The target is a phage XkdN-like protein. Its binding site is a mostly helical surface that mixes hydrophobic side chains with polar and charged ones.

Target sequence: MSALEQFLLSGEFEDQQQEIEVRLSDRFKFPFKVRALTQEENKTIRKSCQRTTIDKKTRQKVTETDTDLYTDRLMVASTVDPNFKSAELQERFGVRDGKAESLLGVMLRSGEYTALMDAVMEVNGYKDDVNDLIEEAKN

The binder is a 63-residue minibinder that meets this surface with two helices.

Starting sequence: SDEFIQMMIKLYIPGKSEYQDAVSTIRENYGGEEADRLIAQVDEAFAAFKERLKAMIRAELAQ

Computed backbone of the complex, before any changes:
């Protein structure tokens, strides 16, 4: 058994410990809290946003991801506080379809949505990846 | 500028998630040289995906 395996089996390893707080704007007295998602959580969300069709010309299956919906559901799942699945919050904001992503969309202004997305990117470790792509494109 | 960057993020994240899922699936189901070969194919597909994103970035910068 490797040292890594022994560490992972020990009580020292604390899964899912990275959370950050973000204050989206002066409208909110308290910060939002976000956490990293596991690979399995990410996969589940991605699959829920996919649609498979058959290309009429090639007769091959084509899978497409609704990237706007995926991003919204990723943000919902990453957000620890507030709970966008709360029926009480959905009612307060006039959301009647029961969808957490609808509450996200009606609660936040465009700039606030962007601030939350930036925090979700950071905690999930995507920020450096996108910055690297931009720098590579310049060179 | 901010709108374009948000679009890149929305395209990148699901593609990265699909890549990680594919690598994880291969590691669960295959070993040794066979896993290495399959991961190399997935790595190549992901590299091609990233090149498509960089092409979009270059087109935006050229404007």
């Amino acid at each position: 058994m490797s040292a890594l395996e022994q560490f992972l089996l020990s009580g020292e390893f604390e899964d899912q410990q990275q959370e950050i707080e973000v204050r989206l704007s002066d409208r909110f007295k308290f910060p939002f809290k976000v956490r990293a998602l596991t690979q399995e959580e990410n996969k589940t969300i991605r699959k829920s946003c996919q649609r498979t069709t058959i290309d009429k010309k090639t007769r091959q299956k084509v899978t497409e991801t609704d990237t706007d919906l995926y991003t919204d559901r990723l943000m919902v799942a990453s957000t620890v506080d507030p709970n966008f699945k709360s029926a009480e919050l959905q009612e307060r904001f006039g959301v009647r379809d029961g969808k957490a992503e609808s509450l996200l969309g009606v609660m936040l202004r465009s700039g606030e949505y962007t601030a939350l997305m930036d925090a979700v990117m950071e905690v999930n470790g995507y920020k450096d990846d996108v910055n690297d792509l931009i720098e590579e494109a310049k060179n | 500028s901010d709108e374009f960057i948000q679009m890149m993020i929305k395209l990148y994240i699901p593609g990265k998630s699909e890549y990680q899922d594919a690598v994880s699936t291969i590691r669960e189901n295959y070993g040794g040289e066979e896993a290495d070969r399959l991961i190399a194919q997935v790595d190549e597909a992901f590299a091609a995906f990233k090149e498509r994103l960089k092409a979009m970035i270059r087109a935006e910068l050229a404007q």

All structures and effects described here are predictions from a model, and none has been checked by experiment. Each mutant is built on, and compared with, the working design, meaning the best sequence so far.

## Mutant 1: Gln20 and Leu53

Q: What happens on changing the binder's glutamine 20 to threonine, in helix 1, and leucine 53 to phenylalanine, in helix 2?

A: Computed binding goes down. Gln20 only grazes the target's Gln39 and Tyr126, as Leu53 does its Leu133. Thr20 settles against Gln39 and Phe53 against Leu133, so the contacts offer no clear reason for the loss. The starting sequence remains the working design.

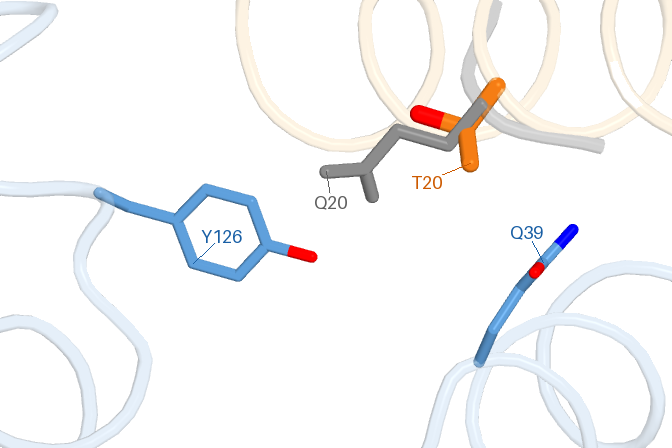
Glutamine 20 to threonine, with the old side chain in gray, the new one in orange, and target Gln39 and Tyr126 in blue. Here and below, any dashes link polar atoms that lie close in one sampled model; the description keeps to bonds found in a majority of the models.

## Mutant 2: Lys10 and Glu18

Q: What about lysine 10 to methionine with glutamate 18 to proline, both in helix 1?

A: The pair is predicted to bind worse and is dropped. Lys10 forms a salt bridge with target Asp68 and lies against Thr71 and Met117, while Glu18 rests on target Arg46. Neither replacement holds a lasting contact, the binder shifts, and its Tyr12 loses a hydrogen bond to target Asp129. Proline may distort the helix, but the two edits cannot be judged separately.

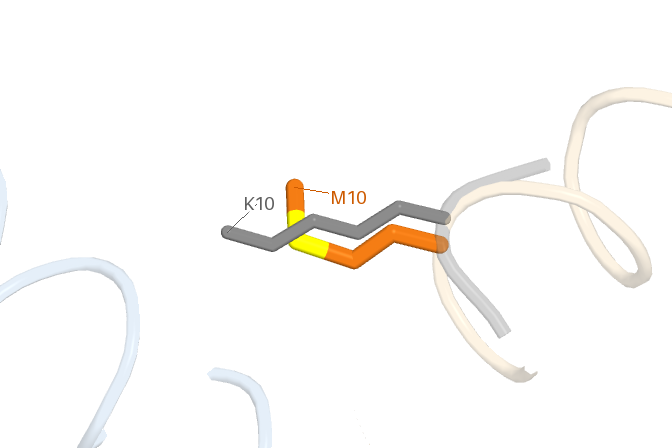
Lysine 10 to methionine, with the old binder overlaid on the new pose.

## Mutant 3: Ile5 and Ile9

Q: How does helix 1 take isoleucine 5 to tyrosine with isoleucine 9 to phenylalanine?

A: This mutant comes out ahead in the prediction and becomes the working design. Ile5 has no consistent partner, whereas Tyr5 hydrogen-bonds to target Asp118. Phe9 keeps the isoleucine's contacts with target Met117, Met121 and Val130 and adds Lys127. Longer reach plausibly helps, though either edit could be responsible.

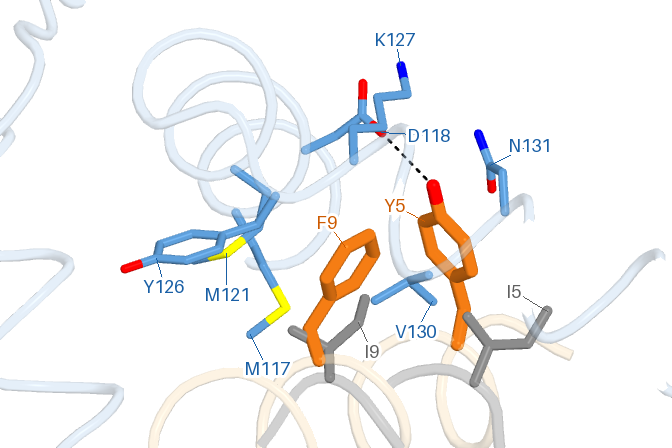
Isoleucine 5 to tyrosine and isoleucine 9 to phenylalanine, near target Asp118, Met121, Lys127 and Val130.

## Mutant 4: Ile13

Q: What does isoleucine 13 to alanine do, midway along helix 1?

A: Computed binding goes up, and the edit is kept. Ile13 touches target Tyr70, Met121 and Tyr126, while alanine reaches only Met121 and Tyr126. The binder's Tyr5 also gains a hydrogen bond to target Asn131. A smaller side chain here may let the helix seat more comfortably.

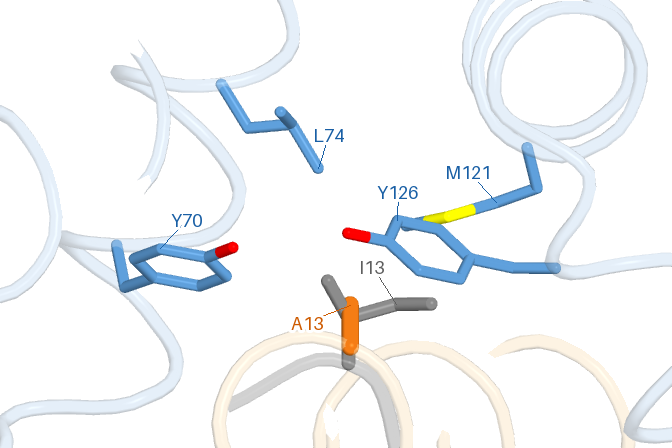
Isoleucine 13 to alanine, with target Tyr70, Leu74, Met121 and Tyr126.

## Mutant 5: Ser17

Q: One turn further along, how does serine 17 to valine fare?

A: It falls behind in the prediction, so serine stays. The serine hydroxyl hydrogen-bonds to target Asn42 and Arg46. Valine touches the same polar residues but has no hydroxyl to offer them, which probably explains the loss.

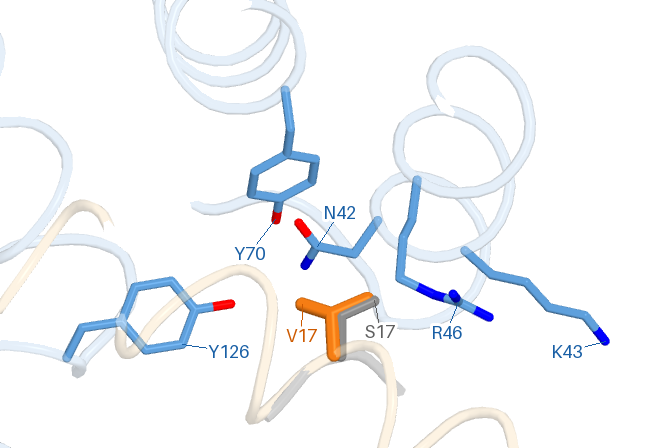
Serine 17 to valine, beside target Asn42 and Arg46.

## Mutant 6: Lys54

Q: In helix 2, what follows from lysine 54 to isoleucine?

A: The mutant is predicted to bind worse and is set aside. Both side chains lie against target Leu133, Glu136 and Ala137, but only lysine forms a salt bridge with Glu136. Losing that charge pair is the likely cost, although contacts around the binder's Tyr5 also rearrange.

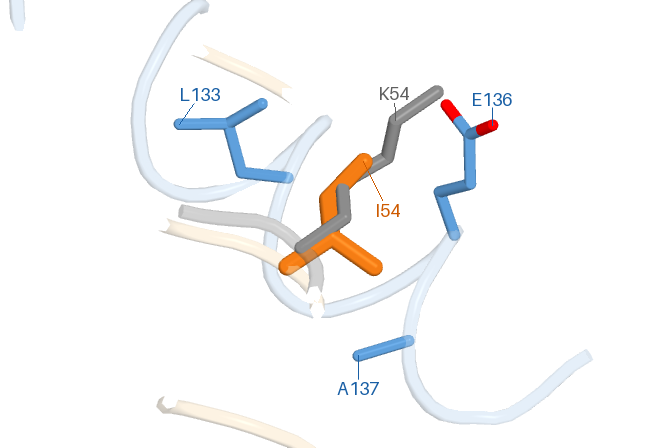
Lysine 54 to isoleucine, with target Leu133, Glu136 and Ala137.

## Mutant 7: Phe9

Q: Back in helix 1, what is the effect of phenylalanine 9 to leucine?

A: The mutant is predicted to bind better, and leucine joins the working design. It retains target Met121, Lys127 and Val130 and trades Met117 for Tyr126. The binder's Tyr5 now also leans on Lys127 and Val130, suggesting a snugger hydrophobic fit. The gain comes even though binder Gln6 loses its hydrogen bond to target Thr114, and binder Lys10 its salt bridge to Asp68.

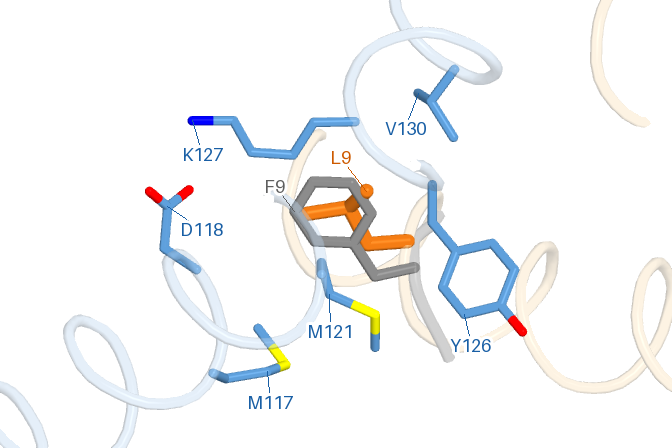
Phenylalanine 9 to leucine, among target Met117, Met121, Tyr126, Lys127 and Val130.

## Mutant 8: Tyr12 and Ala13

Q: What if neighbors in helix 1 change together, tyrosine 12 to phenylalanine and alanine 13 to leucine?

A: Computed binding goes down sharply, and neither edit is kept. Phe12 still touches target Asp129, Val130 and Leu133, but loses contact with Tyr126 and lacks the hydroxyl for a hydrogen bond to Asp129. Leu13 extends to target Tyr70 and Leu74, while binder Leu9 comes away from Tyr126. Both the missing bond and the added bulk may contribute.

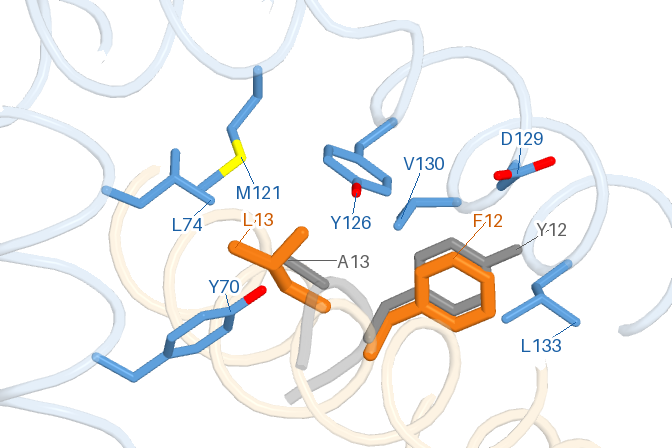
Tyrosine 12 to phenylalanine and alanine 13 to leucine, near target Tyr70, Leu74, Tyr126 and Asp129.

## Mutant 9: Ala13

Q: How does alanine 13 to phenylalanine do on its own?

A: It comes out behind in the prediction, and alanine stays. The ring adds target Tyr70, Thr71 and Leu74 to alanine's contacts, but binder Lys10 leaves Thr71 and binder Ser24 loses a hydrogen bond to target Gln39. As with isoleucine and leucine here, the extra contacts may reflect crowding.

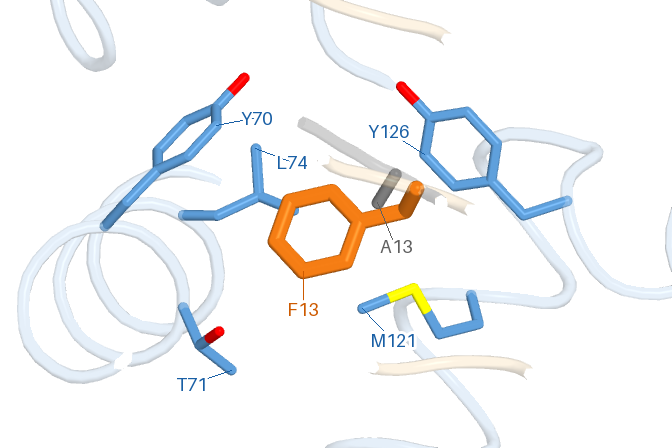
Alanine 13 to phenylalanine, with target Tyr70, Thr71, Leu74, Met121 and Tyr126.

## Mutant 10: Glu18

Q: What comes of glutamate 18 to isoleucine, in helix 1?

A: Computed binding goes down, so the working design keeps glutamate. Either residue rests on target Arg46, but the mutant lacks the bond from binder Ser24 to target Gln39. A negative charge probably suits the arginine's surroundings even without a direct salt bridge.

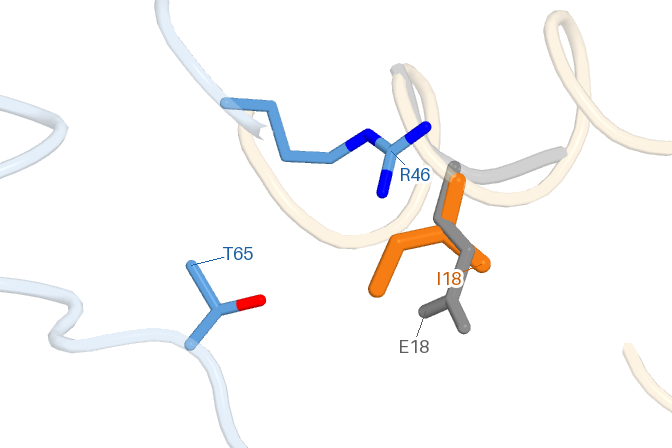
Glutamate 18 to isoleucine, near target Arg46 and Thr65.

## Mutant 11: Lys10

Q: And lysine 10 to histidine, in the same helix?

A: This version is predicted to bind worse and is discarded. Lysine stretches along target Thr71 and Met117. Histidine instead hydrogen-bonds to target Thr67, Asp68 and Thr71, giving up Met117, and binder Ser24 again loses its bond. The new polar contacts apparently do not repay what is lost, perhaps because water already satisfies those groups.

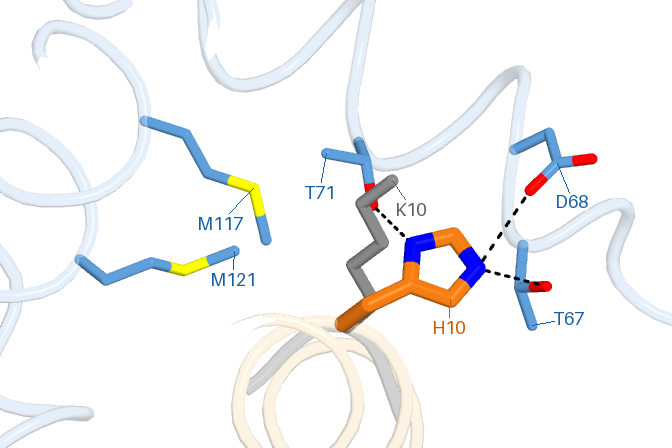
Lysine 10 to histidine, with target Thr67, Asp68, Thr71 and Met117.

## Mutant 12: Lys50

Q: How does helix 2 respond to lysine 50 to phenylalanine?

A: The prediction puts the mutant behind, and lysine remains. Both residues touch target Leu133, but with phenylalanine present, the binder's Tyr12 no longer does. The new ring may compete with Tyr12 for that leucine.

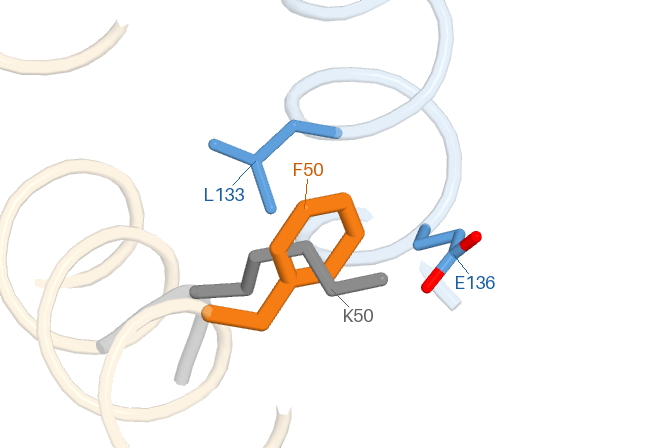
Lysine 50 to phenylalanine, beside target Leu133 and Glu136.

## Mutant 13: Ser17 and Asp21

Q: What results from serine 17 to asparagine with aspartate 21 to proline, in helix 1?

A: Together they send computed binding down, and both are dropped. Asn17 loses serine's hydrogen bond to target Asn42, but bonds to Tyr70 and Tyr126 and has a backbone hydrogen bond with Arg46. Asp21 forms salt bridges with target Lys43, Arg46 and Lys47, whereas Pro21 only brushes the surface. The lost charge and a proline within a helix are plausible causes, though neither edit is isolated.

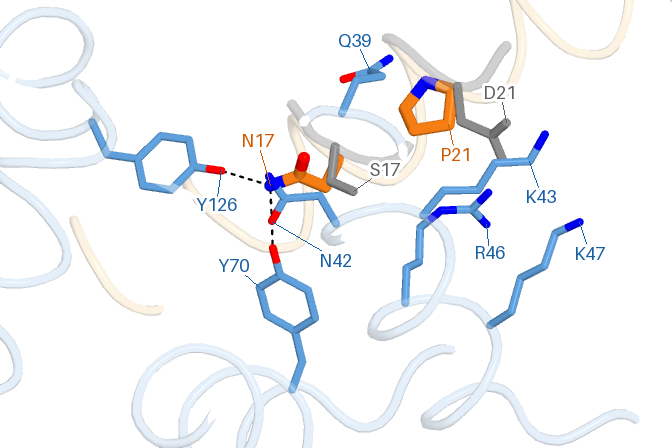
Serine 17 to asparagine and aspartate 21 to proline, near target Asn42, Lys43, Arg46 and Lys47.

## Mutant 14: Gln6

Q: Near the start of helix 1, what does glutamine 6 to tryptophan do?

A: Computed binding stays about level, and the working design is unchanged. Tryptophan keeps glutamine's contacts with target Thr114 and Met117 and adds Asp118, to no evident benefit.

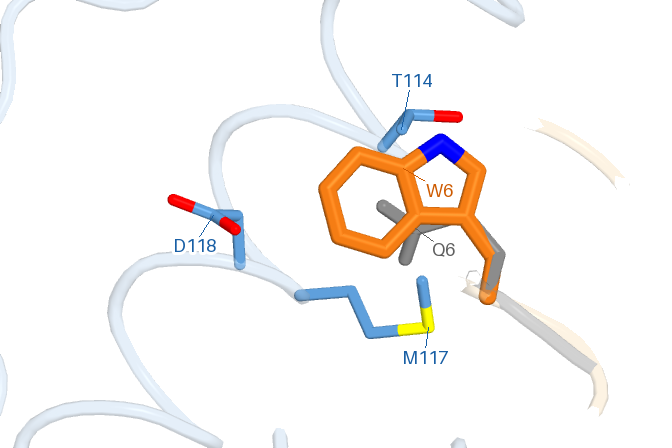
Glutamine 6 to tryptophan, with target Thr114, Met117 and Asp118.

## Mutant 15: Lys50

Q: What about lysine 50 to asparagine, in helix 2?

A: The prediction is roughly a tie, so lysine is retained. Asparagine touches target Leu133 as lysine does and, unlike phenylalanine, leaves the contacts of binder Tyr12 intact. The positive charge seems dispensable here.

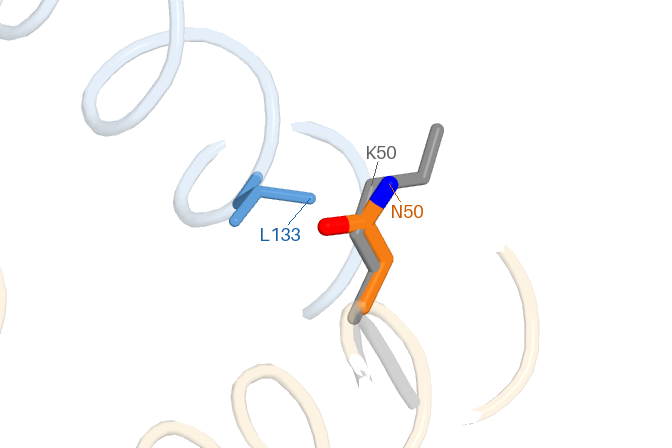
Lysine 50 to asparagine, beside target Leu133.

## Mutant 16: Gln6

Q: How does glutamine 6 to phenylalanine fare in helix 1?

A: It is predicted to bind about equally well, and glutamine stays. Like tryptophan, phenylalanine adds target Asp118 to the existing Thr114 and Met117 contacts, suggesting that extra coverage here matters little.

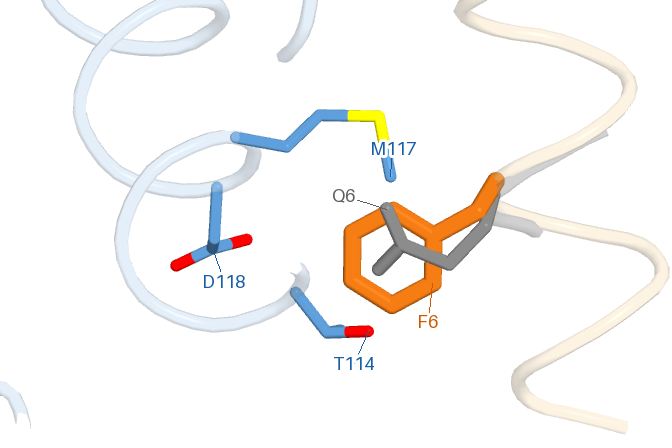
Glutamine 6 to phenylalanine, with target Thr114, Met117 and Asp118.

## What the target wants

The best design overall carries isoleucine 5 to tyrosine, isoleucine 9 to leucine and isoleucine 13 to alanine. It is predicted to bind far better than the start, with a confidently modelled interface.

Final sequence: SDEFYQMMLKLYAPGKSEYQDAVSTIRENYGGEEADRLIAQVDEAFAAFKERLKAMIRAELAQ

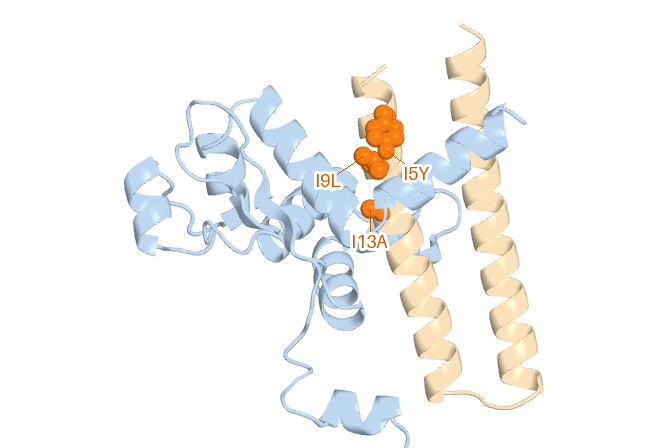
The final complex, with the target in pale blue, the binder in pale orange, and side chains that differ from the start as orange spheres.

Helix 1 carries most of the interface. Against the target's Met121, Tyr126 and Val130 patch, the predictions favor leucine over phenylalanine at binder position 9 and a small alanine at 13. Beside them, binder Tyr5 and Tyr12 combine packing with hydrogen bonds to target Asn131 and Asp129, though neither is tested alone.

Further along, the predictions favor polar and acidic side chains facing the target's basic patch around Arg46: serine at 17, glutamate at 18 and probably aspartate at 21. They also prefer lysine at 10, lying along target Met117, and at 54 in helix 2, paired with target Glu136. Binder position 6 tolerates aromatic rings, and position 50 accepts asparagine.

The predictions argue against bulk at binder position 13, phenylalanine at 50, hydrophobic replacements at 17, 18 and 54 and, less certainly, new prolines in helix 1.